Target, a Lachnospiraceae protein containing a sporulation initiation factor Spo0A C-terminal domain: MVNTKIIADLPMELGIKRTYKGYFFLIAALELAITDQKNLLYMSKSIFPVIASRYDTTYSCIERNIRTAINAYWNSPDHREKLLAMSPYPLQKAPSVTAFIDILYWHLKNQEGGSLY

Starting design, a 79-residue minibinder: MSEEEKMSEIFQEFLARMYKKMNKADEDLDEEEVEKIIYEVFQEMVAEGEDPEMVREAAKLLMEIFRKMFEAEEEEESQ

Backbone model:
Amino acid sequence: MVNTKIIADLPMELGIKRTYKGYFFLIAALELAITDQKNLLYMSKSIFPVIASRYDTTYSCIERNIRTAINAYWNSPDHREKLLAMSPYPLQKAPSVTAFIDILYWHLKNQEGGSLY
Amino acid sequence: MSEEEKMSEIFQEFLARMYKKMNKADEDLDEEEVEKIIYEVFQEMVAEGEDPEMVREAAKLLMEIFRKMFEAEEEEESQ
């Protein structure tokens, strides 16, 4: 099982440092996806509503803050290479919130399970 | 519930409390102010009956995270 420290460290390793709100929401989403076995296919129906309830906020606030963090990261070329290496597909522009979380989720799951072989 | 699952739930609750306190400030917080908030949340969760060792681990992790965030901000200003 991917532990809490690994989940919390990944966005910092990528260089997502600019806003604590986007960072908190991103960690919360990854924690729910990994530890609660929630499927990323149900992001808007299961993960974001749980975060909204816990944080006394809204879906749009969560999505906006994560997107702001992604855009800040993408416009900082020093760290873009790390995300490109994690992604199973080419990225021509900043990924959507869902795509970004999906990339990080599978990166974390692959570290837990090791190589495919 | 496994210990890893319990630790995850404690950390998620710690984060949510941190967010609410920091969001109420509605201002940029310095490192000392964030550390005070971490201590407040630690005391609240322990007083409510959560496992002190697990709450302490969550607090330590958040201290490290915010330390790194403030270090990154200083580096940007010097460049």

The site is largely helical. Binder helix 1 crosses the target's hydrophobic Phe24, Phe25, Ile27 and Tyr55, bordered by its charged Lys21, Glu31 and Arg54. Binder helix 3 runs past target Thr4, Lys5, Met12 and Tyr23.

All structures and binding changes here are computed, not measured. Each mutant is made from and compared with the reference, the best design so far.

## Mutant 1

What does F11Y+K20Q do in helix 1?

It underperforms in silico and is dropped. Binder Phe11 rests against target Thr4 and Ala8, whereas tyrosine only grazes target Ile27 and Glu31. Binder Gln20 hydrogen-bonds to the backbone of target Tyr55 instead of Arg54, giving up lysine's packing against Tyr55. Looser packing at either position could be responsible.

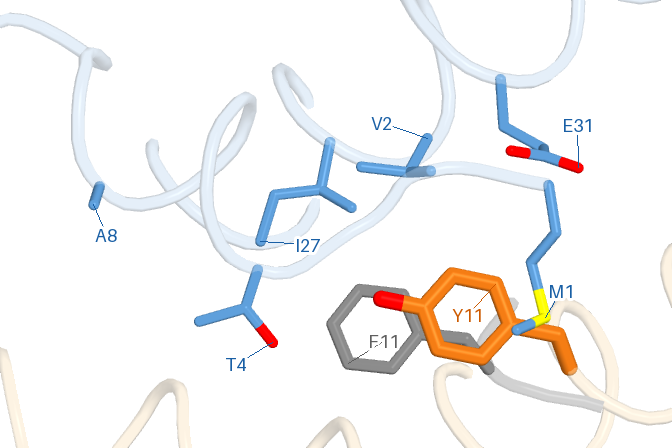
F11Y, with the old side chain gray, the new one orange, and target residues including Thr4, Ala8, Ile27 and Glu31 blue. Here and below, any dashes link polar atoms that lie close in one sampled model; the discussion ignores those that don't recur across predictions.

## Mutant 2

How does A72G+S78E, near the end of helix 3, fare?

Predicted binding is about the same, so the reference stays. Binder Ala72 touches target Lys17, which glycine hardly reaches, and position 78 has no lasting partner either way. This end seems to contribute little here.

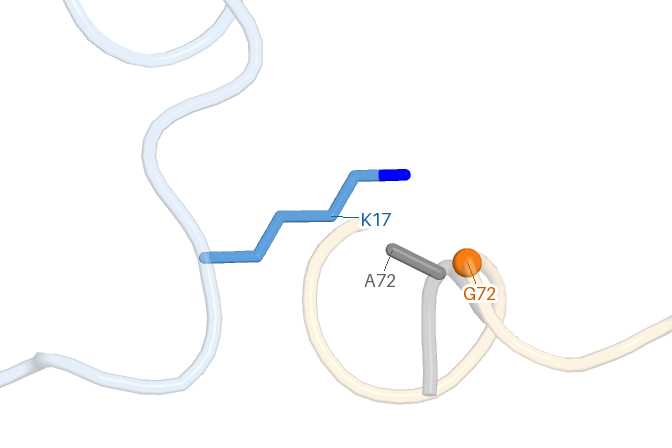
A72G beside target Lys17.

## Mutant 3

What follows from M7L+L15R in helix 1?

The mutant roughly ties the reference in silico and is not kept. Binder position 7 stays out of the interface. Binder Arg15 preserves leucine's contact with target Phe24 and Ile27 and adds a salt bridge to target Glu31, while binder Ser8 loses its hydrogen bonds to target Glu31 and Thr35. Gain and loss may cancel.

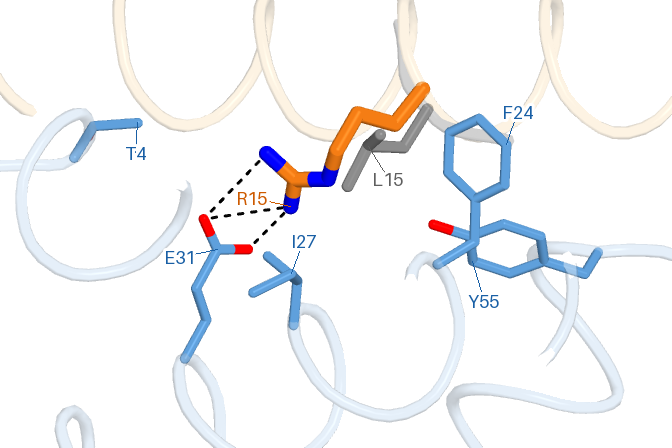
L15R among target Phe24, Ile27 and Glu31.

## Mutant 4

How does L15D+E64D, spanning helices 1 and 3, compare?

It is predicted to bind far worse and is discarded. The mutant cannot be placed reliably, so its contacts are unknown. Aspartate at binder position 15 would put charge against target Phe24 and Ile27 without arginine's long hydrocarbon stem, and at 64 it may be too short to keep the salt bridge to target Lys5.

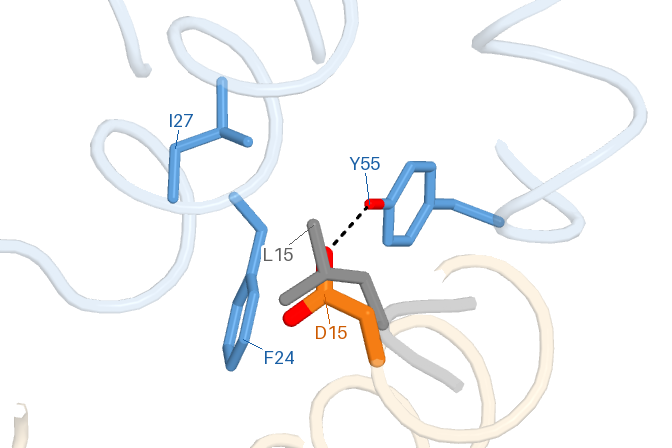
L15D with target Phe24, Ile27 and Tyr55.

## Mutant 5

What happens with E64L in helix 3?

It outperforms the reference in silico and replaces it. Binder position 64 trades a salt bridge with target Lys5 for nonpolar contact with target Ala8. The binder resettles, bringing its Phe11 against target Ile27 and Glu31, while its Gln12 hydrogen-bonds to the backbone of target Ala28 instead of to Arg54. An exposed salt bridge may be worth less than this new fit.

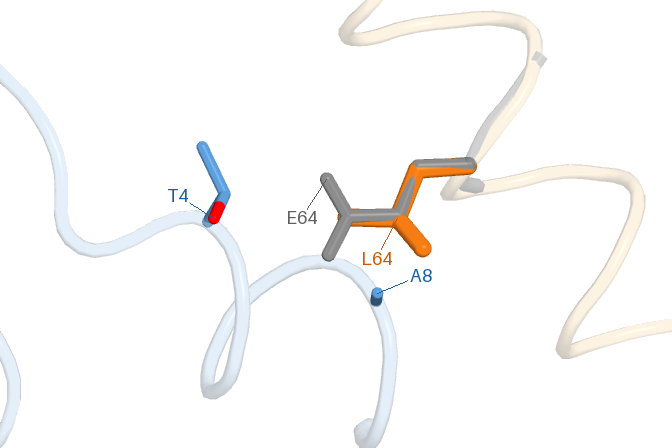
E64L near target Thr4 and Ala8, with the old binder laid onto the new pose.

## Mutant 6

With Leu64 in place, what does S8R+F66Q do?

It underperforms by a wide margin in silico and is dropped. In helix 1, binder Ser8 hydrogen-bonds to target Glu31 and Thr35, but arginine merely leans on Glu31. In helix 3, binder Phe66 meets target Phe24, while glutamine finds no stable partner. Either loss could matter.

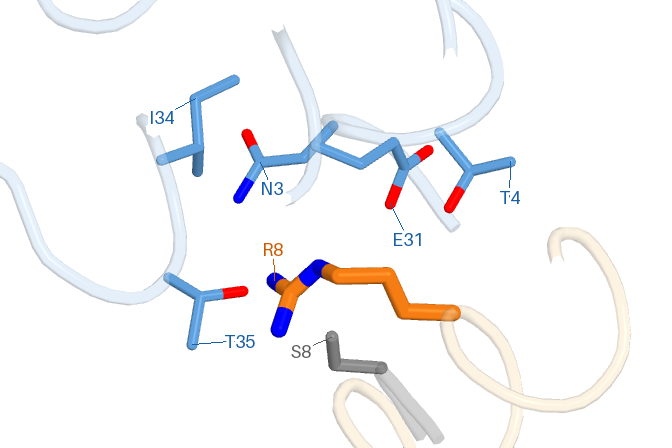
S8R near target Glu31, Ile34 and Thr35.

## Mutant 7

What is the effect of A16V in helix 1?

The mutant is predicted to bind worse, so alanine stays. Binder Val16 still touches target Arg54 and Tyr55, but the binder moves, its Ser8 leaving target Thr35 and its Phe11 leaving target Ile27. The branched side chain probably keeps the helix from seating as before.

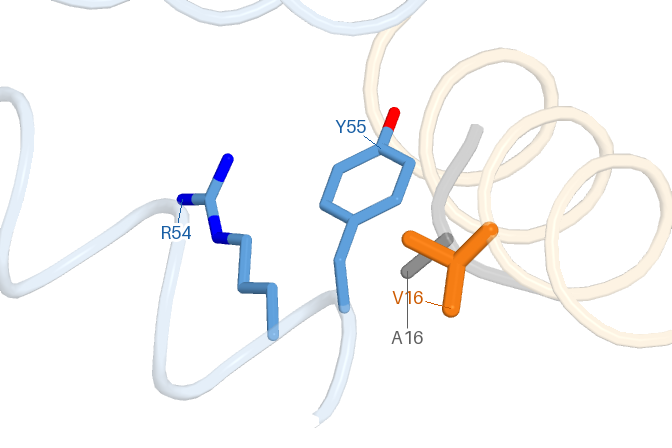
A16V against target Arg54 and Tyr55.

## Mutant 8

How does L64N+M69Y in helix 3 turn out?

Predicted binding is much worse, and the reference stands. Binder Asn64 loses leucine's contact with target Ala8. Binder position 69 moves from target Ile16 and Tyr23 to Met12 and Lys17, and the whole binder repositions. Losing leucine plausibly undoes its earlier benefit, though the bulky tyrosine may also cost something.

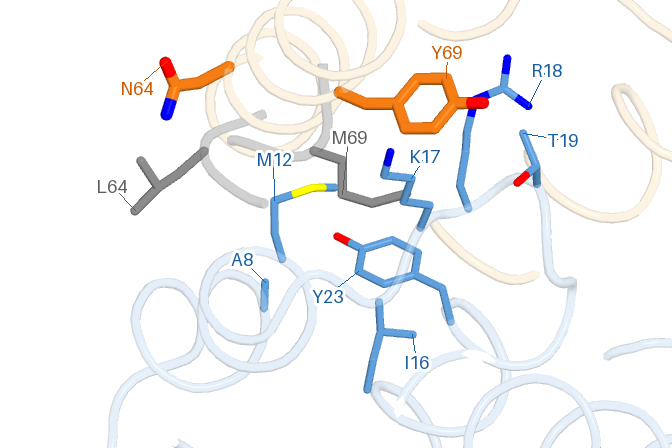
L64N+M69Y with target Ala8, Met12, Ile16, Lys17 and Tyr23.

## Mutant 9

What comes of Q12Y+A72L, in helices 1 and 3?

It underperforms heavily in silico and is set aside. No dependable bound arrangement emerges. In the reference, binder Gln12 fits among target Ala28, Leu32 and Arg54, hydrogen-bonding to the Ala28 backbone and to target Glu31, while binder Ala72 touches target Met12. A rigid ring may not fit glutamine's niche, but leucine's share is unknown.

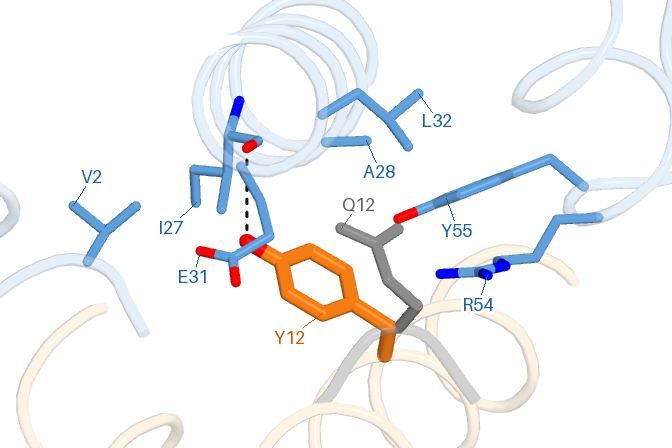
Q12Y with target Ala28, Glu31, Leu32 and Arg54.

## Mutant 10

Where does L61M+F70N in helix 3 land?

It comes out about level in silico and is not carried forward. Binder Met61 keeps leucine's contact with target Thr4 and also reaches target Lys5, while binder Ala72 slips off target Met12. Binder position 70 engages nothing consistently in either form, which may explain its tolerance.

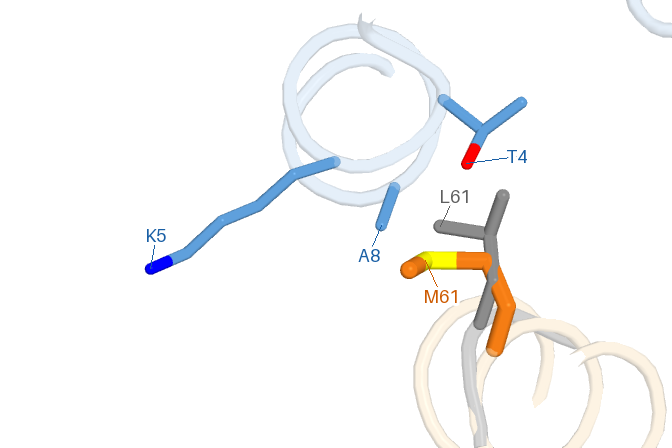
L61M beside target Thr4, Lys5 and Ala8.

## Mutant 11

How does the design respond to F11H+L61Y, in helices 1 and 3?

It is predicted to bind far worse, so neither edit is kept. Binder His11 touches target Thr4 in place of Ile27 and Glu31, and binder Ser8 loses its hydrogen bonds. Binder Tyr61 meets target Thr4 and Lys5, as the tolerated methionine does. That casts suspicion on the smaller, more polar histidine without isolating it.

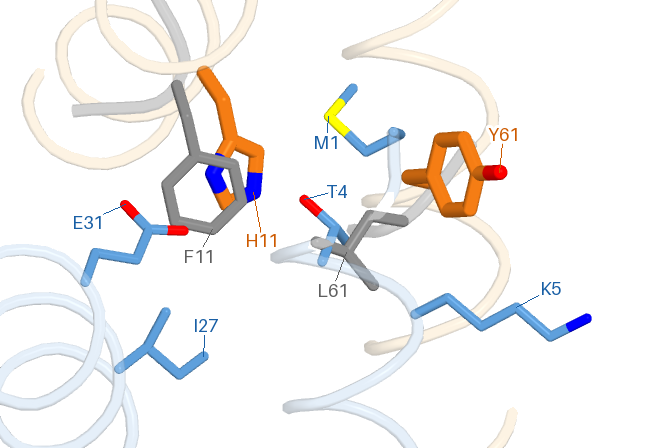
F11H+L61Y with target Thr4, Lys5, Ile27 and Glu31.

## Mutant 12

What does D28S+L64Q, in a loop and helix 3, bring?

The pair underperforms in silico and is dropped. Binder position 28 has no regular partner before or after. Binder Gln64 gives up target Ala8 and only brushes target Lys5; the binder shifts, and its Gln12 hydrogen bond returns from target Ala28 to Arg54. This partly reverses mutant 5, suggesting that position 64 suits a nonpolar side chain.

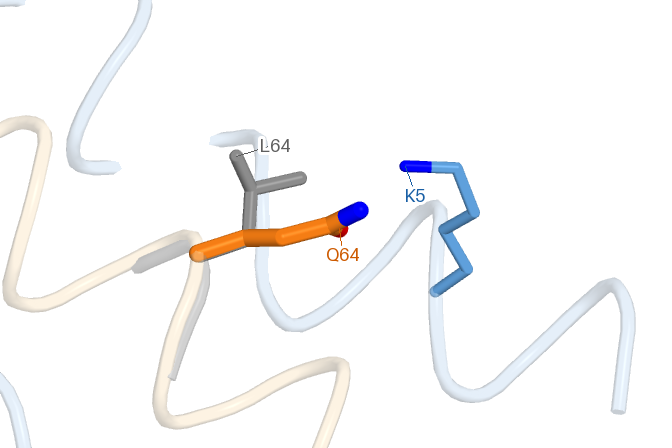
L64Q near target Lys5, with the old binder superimposed on the new pose.

## Mutant 13

How does Y19F+M22F in helix 1 perform?

It is predicted to bind better and becomes the reference. Binder Phe19 keeps tyrosine's contacts with target Lys21, Phe24, Phe25 and Tyr55, and binder Phe22 keeps methionine's with target Tyr20 and Phe24. Binder Phe66 also gains target Tyr23 and Ile27. The aromatic cluster may fit more snugly, though the contacts do not reveal which edit matters.

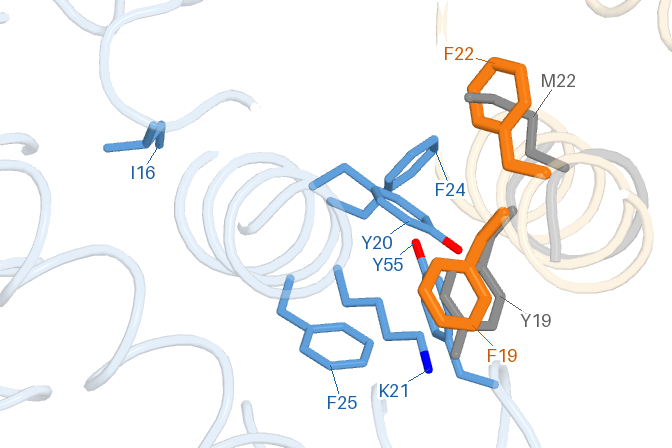
Y19F+M22F among target Tyr20, Lys21, Phe24, Phe25 and Tyr55.

## Mutant 14

What results from N23E+M69Q, in helices 1 and 3?

This mutant outperforms the reference in silico, and both edits are carried forward. Binder Glu23 turns a hydrogen bond with target Lys21 into a salt bridge. Binder Gln69 retains methionine's contact with target Tyr23, adds target Met12 and Ile16, and hydrogen-bonds to the Met12 backbone. Binder Glu73 also bonds to the backbone of target Ile16. Charge pairing and satisfying this loop's backbone could each help.

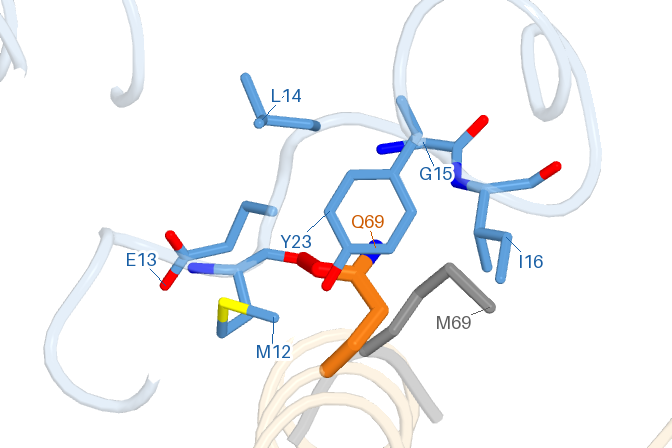
M69Q beside target Met12, Ile16 and Tyr23.

## Mutant 15

What does A16V+F19Y do in helix 1?

It is predicted to bind far worse, leaving the reference in place. Binder Val16 keeps alanine's partners, target Arg54 and Tyr55, while binder Tyr19 loses target Tyr20. The binder shifts, separating its Ser8 from target Thr35 and its Glu9 from target Arg54. The resemblance to mutant 7 suggests crowding by valine.

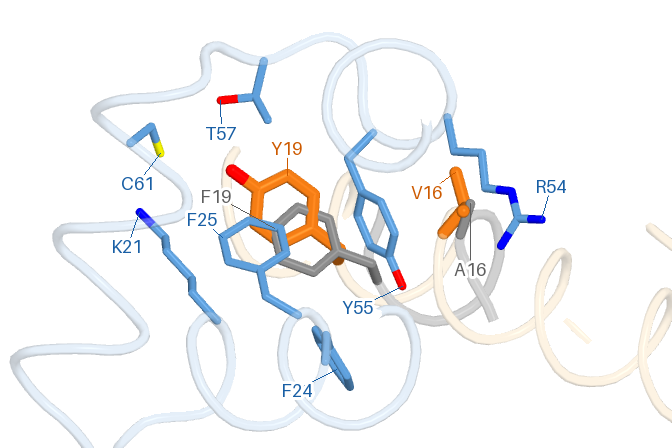
A16V+F19Y with target Phe24, Phe25, Arg54 and Tyr55.

## Mutant 16

How does F19Y+D28P, in helix 1 and a loop, compare?

Predicted binding is essentially unchanged, and the reference stays. Binder Tyr19 keeps phenylalanine's partners, and binder Pro28 touches target Lys17 as aspartate does. The salt bridge from binder Glu23 to target Lys21 disappears without evident cost. Tyrosine thus seems tolerable, pointing further toward valine in mutant 15.

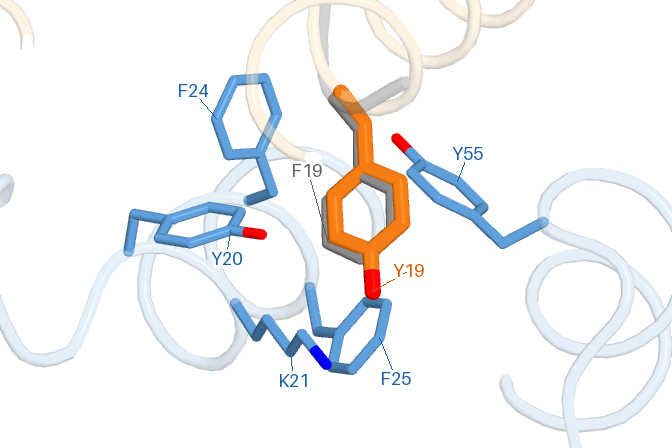
F19Y among target Tyr20, Lys21, Phe24, Phe25 and Tyr55.

## What the target wants

The best design is mutant 14, carrying Y19F+M22F+N23E+E64L+M69Q. It is predicted to bind far better than the start, with a confidently modelled interface.

Its sequence: MSEEEKMSEIFQEFLARMFKKFEKADEDLDEEEVEKIIYEVFQEMVAEGEDPEMVREAAKLLMLIFRKQFEAEEEEESQ

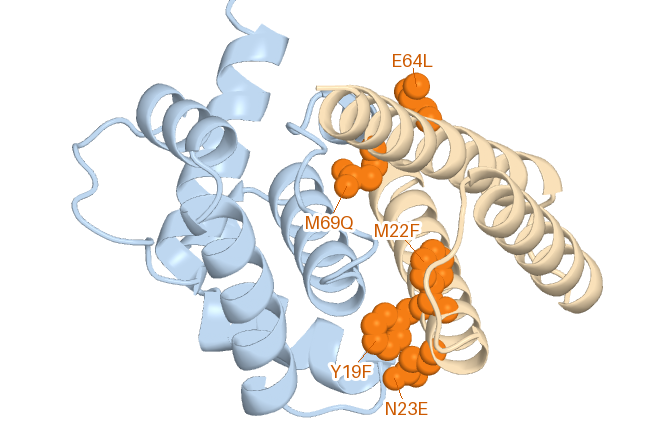
The whole final complex, with the target pale blue, the binder pale orange and the side chains that differ from the start as orange spheres.

The predictions favor a hydrophobic center around target Phe24 and Ile27, supplied by binder Phe11, Leu15, Phe22 and Phe66, with phenylalanine or tyrosine at 19. They also favor leucine at binder position 64 against target Ala8, the only gain traced to a single edit.

Around that center, the favored design uses polar side chains: binder Ser8 for target Glu31 and Thr35, binder Gln12 for the backbone of target Ala28, and binder Gln69 for the backbone of target Met12. Binder Glu23 complements target Lys21, though that salt bridge appears dispensable.

The predictions favor keeping binder position 16 as small as alanine and avoiding polar residues at 64. Binder Arg8, His11, Tyr12, Asp15, Gln66 and Tyr69 also look best avoided, although each appears only alongside another edit.